# Design review: a minibinder against a Nitrospira macro domain

The starting design was an 89-residue helical minibinder directed at a macro domain-containing protein from Nitrospira.

Target sequence: MQELIGNLWDFHDQGFCIGIPVNGDRRRDGRAVMGAGVALPAANRFPNLPTLLGEKLRTSGNHSYYWHEFQLVTLPTKEAWTQPSSLGLIERTAREAVHLADYYRPNTIYCPRLGCGLGGLLWKDVAPILHVLWDDRFLIVHPGS

Starting binder: QTKKERVRKRAEKVLKKIEEKMDKYSEKVEKSKNTPEGRKELAKLRKRMMRLYKKVYEASQKFKDNPDDDNEEELEKVLDVVEKALKKI

Here is the predicted structure of the unmutated complex.
């Protein structure tokens, strides 16, 4: 797993799959809460995605999902949108992402640093988990300092 | 329309600023104060920032769902309060 400085959406514009950190919350109308970080512009670009993810959350739970039409993988880092991220959930999410990559065989998947920032985790704690689980099909993209 | 877009952009800027402050503080804790005390302070800051984020996001969504004058004014009031709070942090 390599790390790059860049803009995640530039890779999506080039046709690569990108990872979108999400959570397990749904609004009263059933739509997934996609209000922070990379999830907000994803919902803006794909207005149907919150509805589709909300249905998956209802029927199948807070898990990683592949979205071929959008070239996205949704990657839960929180159980609820206001809660901190957890390392245990990120490990499960990362294992699920490997399974999705094995099955659907997307092109390279570019992801942000999971669970950091408003999630409250430090990258030094998250990175070792991802380095064990993720291979060269996954790249971490961050804006730099 | 133009005012509506200006208020939406202002809300987006405030949400992004909260995220940027969290990123910068997390990096600082990681580089120079990666101690139990520093991690506790990060958790406190995260809770405070998440409260501010929630206020802006919820008012912004209410305005997006119903862009009337009352919801616009409510969002502007929330933005004024949150922007002041961020200057102190």
């Amino acid at each position: 797993m390599q790390e790059l400085i860049g803009n995640l959406w530039d890779f999506h514009d080039q046709g690569f799959c990108i990872g979108i950190p999400v959570n397990g919350d749904r609004r009263r109308d059933g739509r997934a809460v996609m209000g922070a970080g990379v999830a907000l512009p994803a919902a803006n670009r794909f207005p149907n995605l919150p509805t589709l993810l909300g249905e998956k959350l209802r029927t199948s739970g807070n898990h990683s999902y592949y979205w071929h039409e959008f070239q996205l993988v949704t990657l839960p880092t929180k159980e609820a949108w206001t809660q901190p991220s957890s390392l245990g959930l990120i490990e499960r999410t990362a294992r699920e992402a490997v399974h999705l990559a094995d099955y659907y065989r997307p092109n390279t998947i570019y992801c942000p640093r999971l669970g950091c920032g408003l999630g409250g985790l430090l990258w030094k704690d998250v990175a070792p988990i991802l380095h064990v689980l993720w291979d060269d099909r996954f790249l971490i993209v961050h804006p730099g300092s | 329309q133009t005012k509506k877009e200006r208020v939406r952009k202002r809300a987006e800027k405030v949400l992004k600023k909260i995220e940027e402050k969290m990123d910068k503080y997390s990096e600082k804790v990681e580089k120079s104060k990666n101690t139990p005390e520093g991690r506790k302070e990060l958790a406190k800051l995260r809770k405070r920032m998440m409260r501010l984020y929630k206020k802006v996001y919820e008012a912004s969504q209410k305005f997006k769902d119903n862009p009337d004058d009352d919801n616009e004014e409510e969002l502007e009031k929330v933005l004024d309060v949150v922007e002041k709070a961020l200057k102190k942090i």

Helices 1 and 2 of the binder lay across a site made mostly of target loops. Binder Met22 and Arg46 met the glycine-rich loop around target Leu118, while binder Met50, Tyr53, Lys54 and Tyr57 gathered around target Trp81. Charged contacts flanked this centre, at target Lys124 and Asp125 on one side and Arg27 on the other.

All structures and outcomes here came from prediction, and no binding was measured. Each variant was compared with its parent, the best design up to that point.

## The edge near target Leu122 and Lys124

Variant N34D gave a predicted gain in affinity. Asn34, in a binder loop, had rested against target Lys124. Aspartate kept that contact and added a salt bridge, so a complementary charge on a similarly sized side chain probably explained the gain. This variant became the parent.

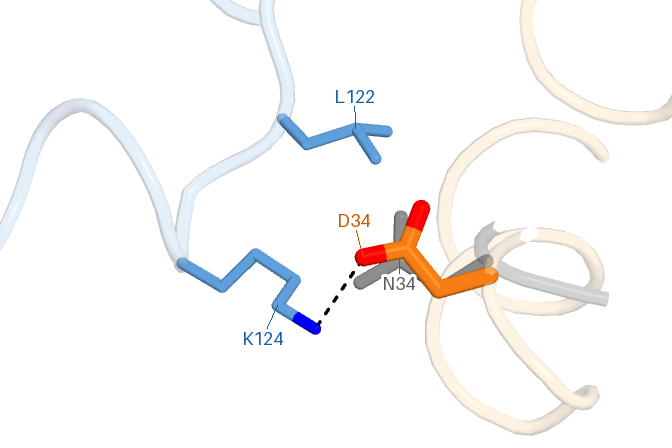
N34D near target Leu122 and Lys124, with the old side chain gray, the new one orange and target residues blue. Here and below, any dashes link polar atoms that lie close in one sampled model; the text follows the consensus of the predictions, so the two can differ.

For R39K with K54E, both in helix 2, computed binding was about the same. Lys39 retained the arginine's packing on target Leu122 and salt bridge to Asp125, without its proximity to the like-charged Lys124. Glu54 still lay on target Trp81 and also met Thr82. Neither replacement was kept.

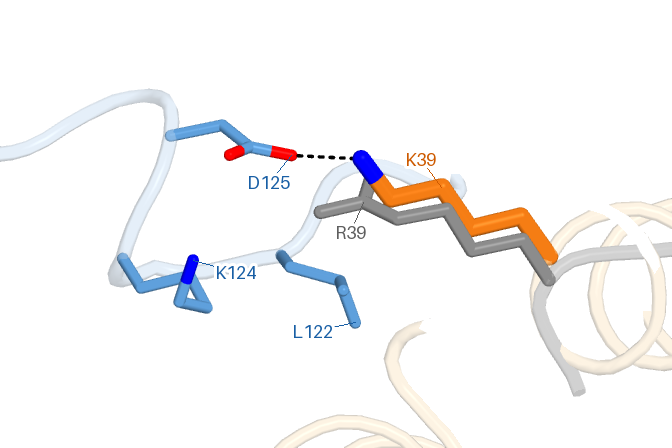
R39K with target Leu122, Lys124 and Asp125.

Introduced into helix 1 of the parent, S26A preserved predicted binding. Serine had only grazed target Gly117 and Leu122, and alanine grazed Leu122, suggesting that the hydroxyl contributed little. The parent was retained.

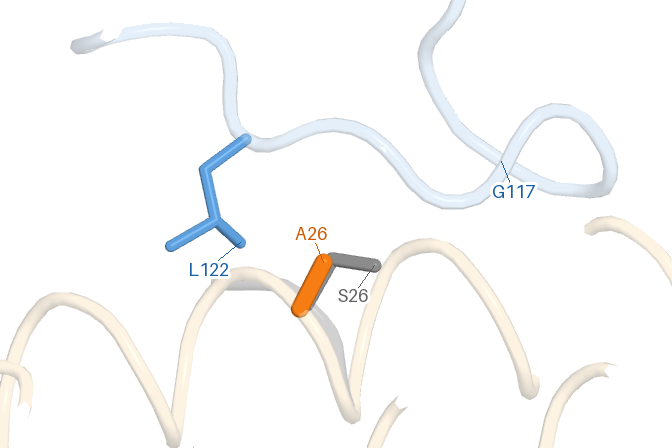
S26A beside target Gly117 and Leu122.

## Along the target's glycine-rich loop

The binder carrying L15K and L42R underperformed the parent in predicted binding. Position 15 in helix 1 remained marginal. In helix 2, Leu42 had packed on target Leu122; arginine kept this and hydrogen-bonded to the backbone of Gly120 and Leu121. However, binder Arg39 lost target Leu122, and binder Tyr53 stopped packing on Gly35. These losses may have outweighed the new bonds, though neither replacement could be blamed individually.

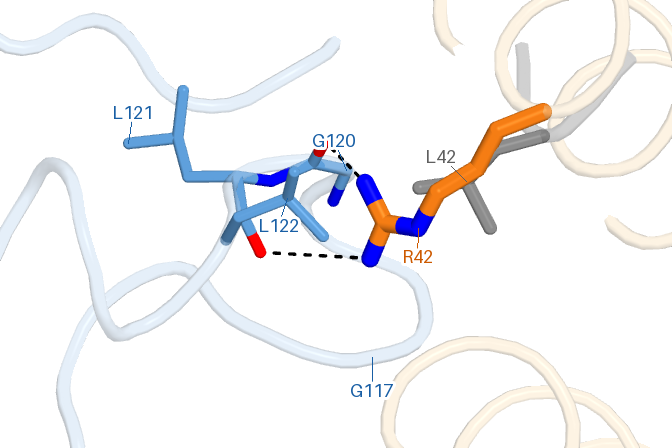
L42R with target Gly117, Gly120, Leu121 and Leu122.

Variant I18W with K31T, both in helix 1, brought a large predicted loss of affinity. Trp18 packed on target Leu118, which isoleucine had only brushed, while Thr31 gave up a faint contact with target Ser145. Binder Met22 and Tyr53 both lost their packing on Leu118, and binder Arg46 its packing on Gly120. The bulky indole may have displaced its neighbours, but it was not tested alone.

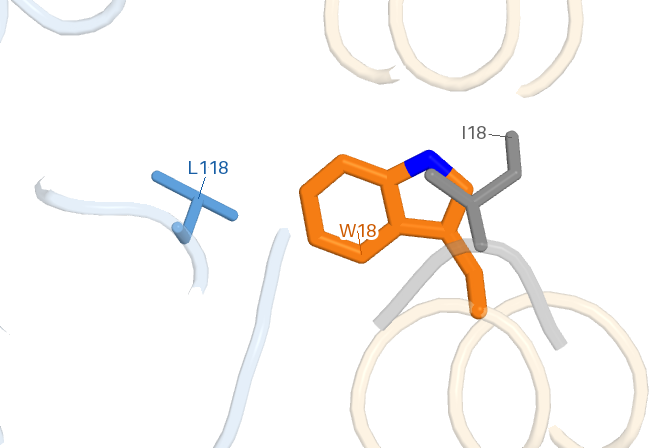
I18W beside target Leu118.

## Target Lys124, Trp81 and Arg31

Computed binding for E30Y was weaker. Glu30 in helix 1 had packed along target Leu122, Trp123 and Lys124, hydrogen-bonding to the backbone of the latter two. Tyrosine kept only the packing on Lys124, and binder Asp34 lost its own packing there. The ring appeared to be a poor substitute for a carboxylate that could accept backbone hydrogen bonds.

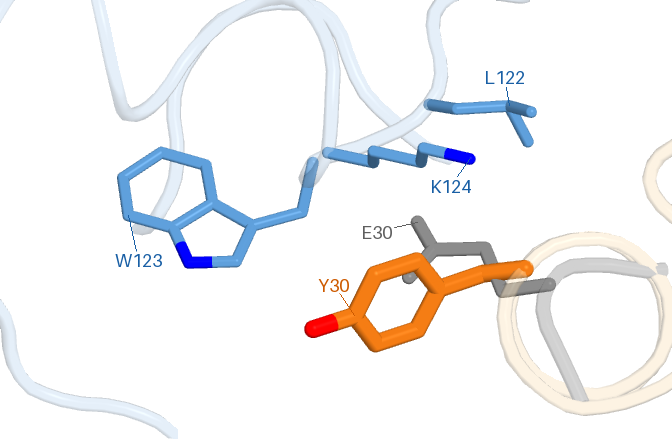
E30Y with target Leu122, Trp123 and Lys124.

Built into helix 2, M50Y loosened predicted binding. Methionine had packed on target Trp81 and Thr82. Tyrosine did too, also reaching Leu118 and hydrogen-bonding to Lys78 and the Trp81 backbone. The richer contacts did not explain the loss; a flexible side chain may simply have fitted better.

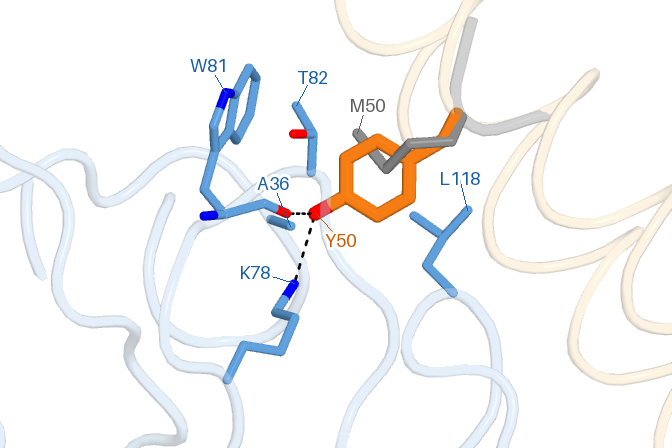
M50Y among target Ala36, Lys78, Trp81, Thr82 and Leu118.

With E30K, the binder was predicted to bind less well than the parent. Lysine held none of the glutamate's contacts, and binder Asp34 again lost its packing on target Lys124. The reversal removed a hydrogen-bond acceptor and probably introduced repulsion from Lys124.

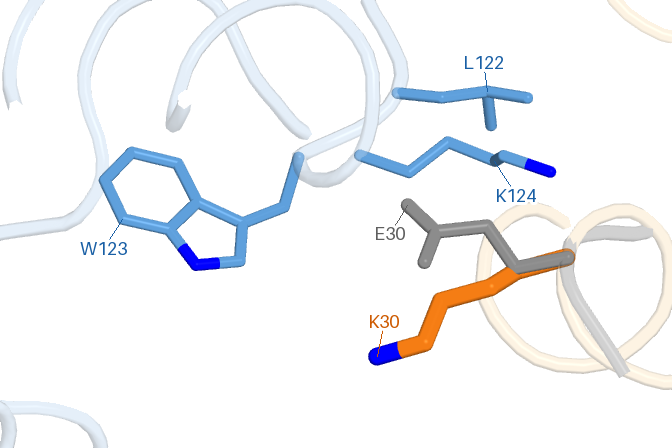
E30K with target Leu122, Trp123 and Lys124.

Variant E30K with D65A showed a large predicted drop in affinity. The model could not place the binder reliably, so new contacts could not be read. In the parent, Asp65 in helix 2 formed a salt bridge with target Arg31. Since the drop exceeded that of E30K alone, removing acidic anchors at both ends of the interface probably compounded the damage.

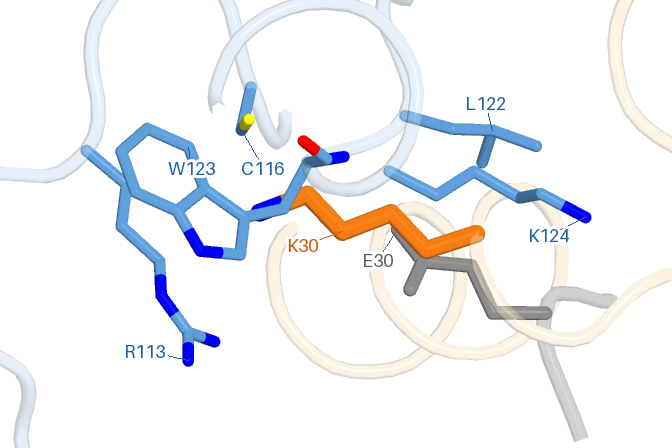
E30K, laid onto the parent's pose, with target Arg113, Cys116, Leu122, Trp123 and Lys124.

## The centre, around target Leu118

For L42Y with Y53H, computed binding was tighter. Tyr42 kept the leucine's contact with target Leu122, extended over Gly120 and Leu121, and hydrogen-bonded to the backbone of Gly117 and Leu121. Glycines leave backbone accessible, which plausibly suited a flat ring with a hydroxyl. The smaller His53 stayed on target Ala36 and Leu118 but gave up the tyrosine's packing and hydrogen bond at Gly35.

Helix 1 also gained contacts: binder Glu12 with target Asn44, Ile18 with Leu118, and Glu19 with Ala36. The credit belonged to the two replacements jointly, and this variant became the parent.

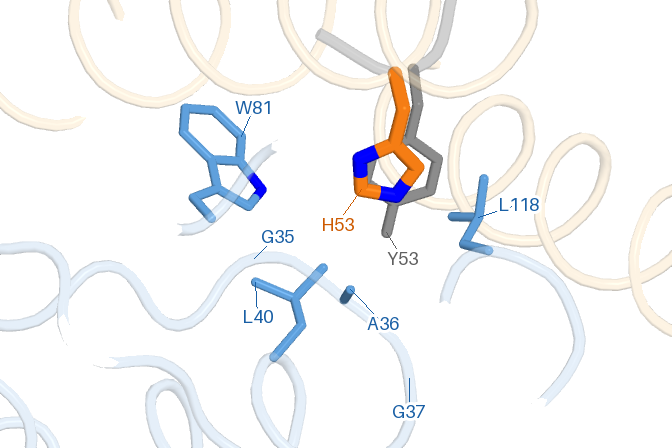
Y53H among target Gly35, Ala36, Gly37, Leu40, Trp81 and Leu118.

Placed in this parent, M50W weakened predicted binding. Tryptophan added target Ala36 and Leu118 to the methionine's contacts, but binder Tyr57 lost target Val33 and Met34. As with tyrosine, a larger ring touched more and fared worse, suggesting limited room.

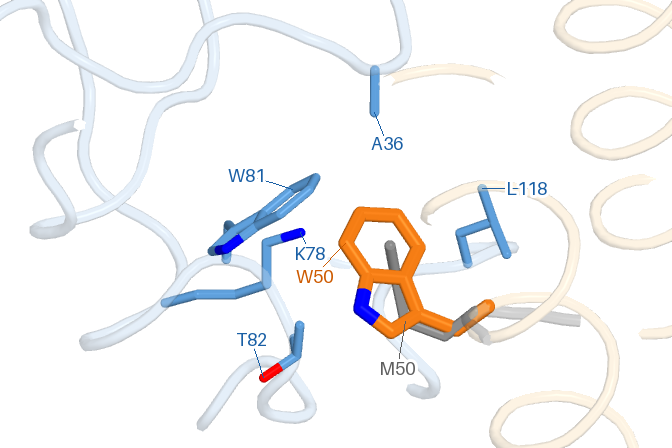
M50W among target Ala36, Lys78, Trp81, Thr82 and Leu118.

The binder carrying L15M and K47E roughly matched the parent in predicted binding. Met15 skimmed target Gly35 and Leu40 as leucine had. In helix 2, Glu47 just reached target Pro84, where lysine had made no lasting contact. Both positions seemed peripheral, and the parent stayed.

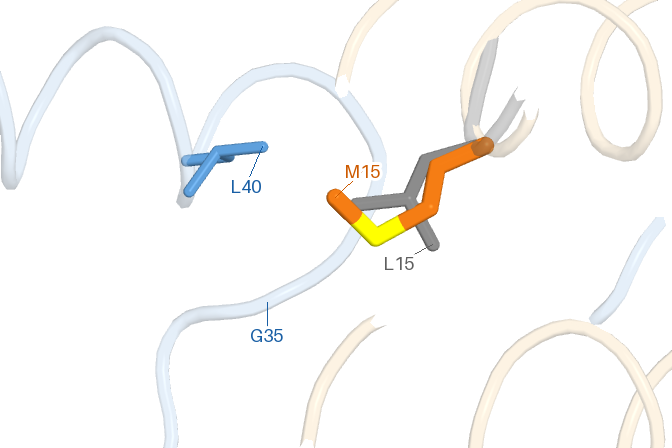
L15M beside target Gly35 and Leu40.

Variant E30P with R46Y produced a large predicted loss of affinity. Pro30 abandoned target Trp123 and Lys124, and proline may also have disturbed helix 1. Tyr46 kept the arginine's packing and its backbone hydrogen bond at target Leu118, and reached Gly119, but lost the bond to Thr82. The binder shifted, pulling its Ile18 and Met22 off Leu118. The two replacements' effects could not be separated.

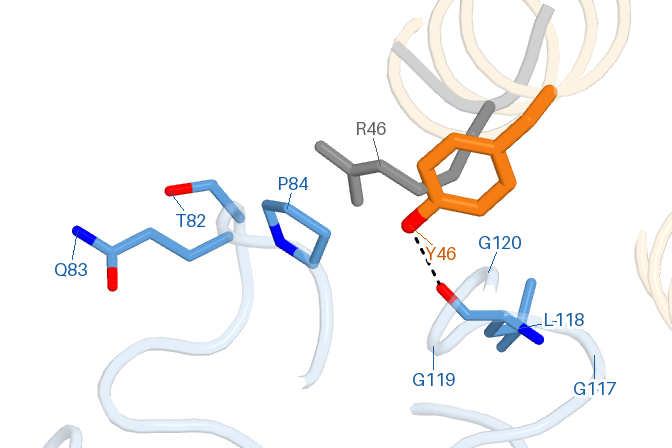
R46Y with target Thr82, Gln83, Pro84 and Gly117 through Gly120.

## Target Asn44 and the Gly35–Trp81 surface

Computed binding for E12D was essentially unaltered. Glu12 in helix 1 had hydrogen-bonded to target Asn44, whereas the shorter aspartate only approached Leu40 and Asn44. That bond seemed dispensable, and the parent was retained.

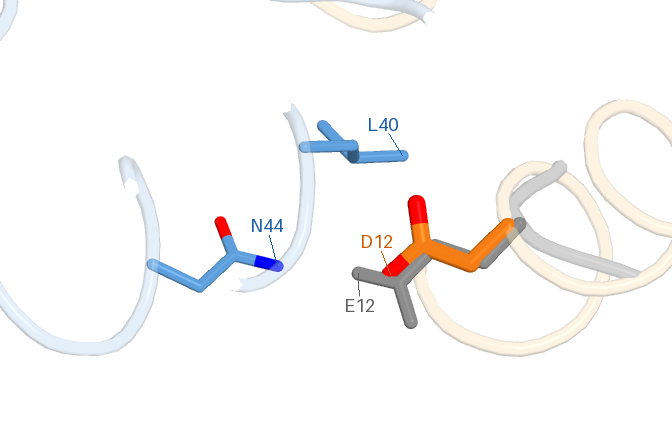
E12D near target Leu40 and Asn44.

Introduced together, Y42E and Y57K greatly weakened predicted binding, leaving no dependable docked structure. In the parent, Tyr42 covered the target's glycine-rich loop, and Tyr57 lay on target Val33, Met34, Gly35 and Trp81. Exchanging both rings for charged chains probably removed essential packing, though their individual shares were unknown.

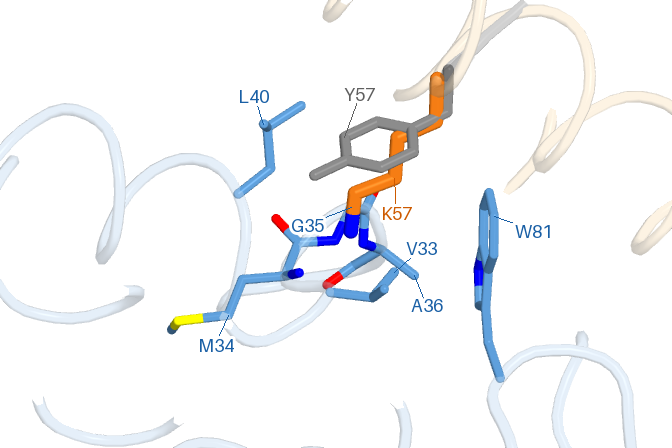
Y57K, laid onto the parent's pose, with target Val33 through Ala36, Leu40 and Trp81.

The binder carrying H53W fell short of the parent in predicted binding. Tryptophan added target Gly35 and Trp81 to the histidine's contacts, while binder Tyr57 lost target Met34 and binder Glu12 lost its bond to Asn44. The larger ring may have crowded this part of the interface.

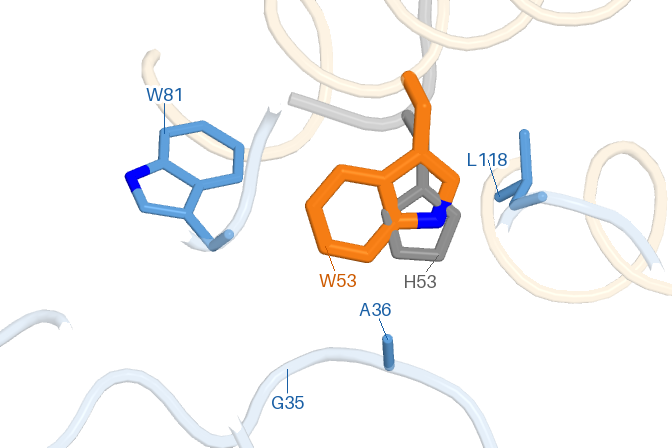
H53W among target Gly35, Ala36, Trp81 and Leu118.

Variant K54E gave predicted parity and was not kept. Glutamate lay on target Trp81 and Thr82 just as lysine had, suggesting that the side chain's aliphatic stem mattered more than its charge.

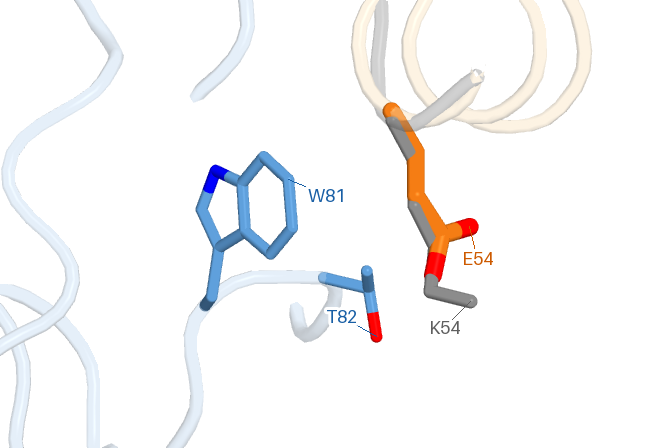
K54E against target Trp81 and Thr82.

## What this target wants from a binder

The best design carried N34D, L42Y and Y53H. It was predicted to bind far better than the start, with a confidently modelled interface.

Final binder: QTKKERVRKRAEKVLKKIEEKMDKYSEKVEKSKDTPEGRKEYAKLRKRMMRLHKKVYEASQKFKDNPDDDNEEELEKVLDVVEKALKKI

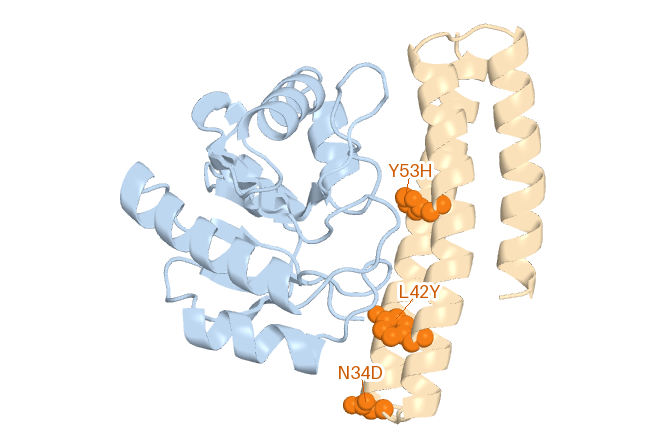
The final complex, with the target pale blue, the binder pale orange and side chains that differ from the start as orange spheres.

The predictions favored acidic binder residues at 30 and 34, facing target Lys124, and probably at 65, facing target Arg27 and Arg31. In the centre, they favored Tyr42 over the glycine-rich loop together with a compact His53, and flexible Met50 against target Trp81. Binder Arg46, which bridged the backbones of target Thr82 and Leu118, and Tyr57, which covered Val33 to Gly35, appeared worth keeping, although neither was replaced alone. Binder Ile18 and Met22 completed the nonpolar packing on target Leu118.

Binder positions 12, 26 and 54 tolerated the replacements tried, as did 15, 39 and 47 within particular pairs. The predictions disfavored losing the carboxylate at 30, aromatic bulk at 50, and tryptophan at 53 and possibly 18. Variants with a charge at 42 also fared worse, always alongside another replacement. Added contacts were a poor guide to predicted affinity, especially when neighbouring residues lost theirs.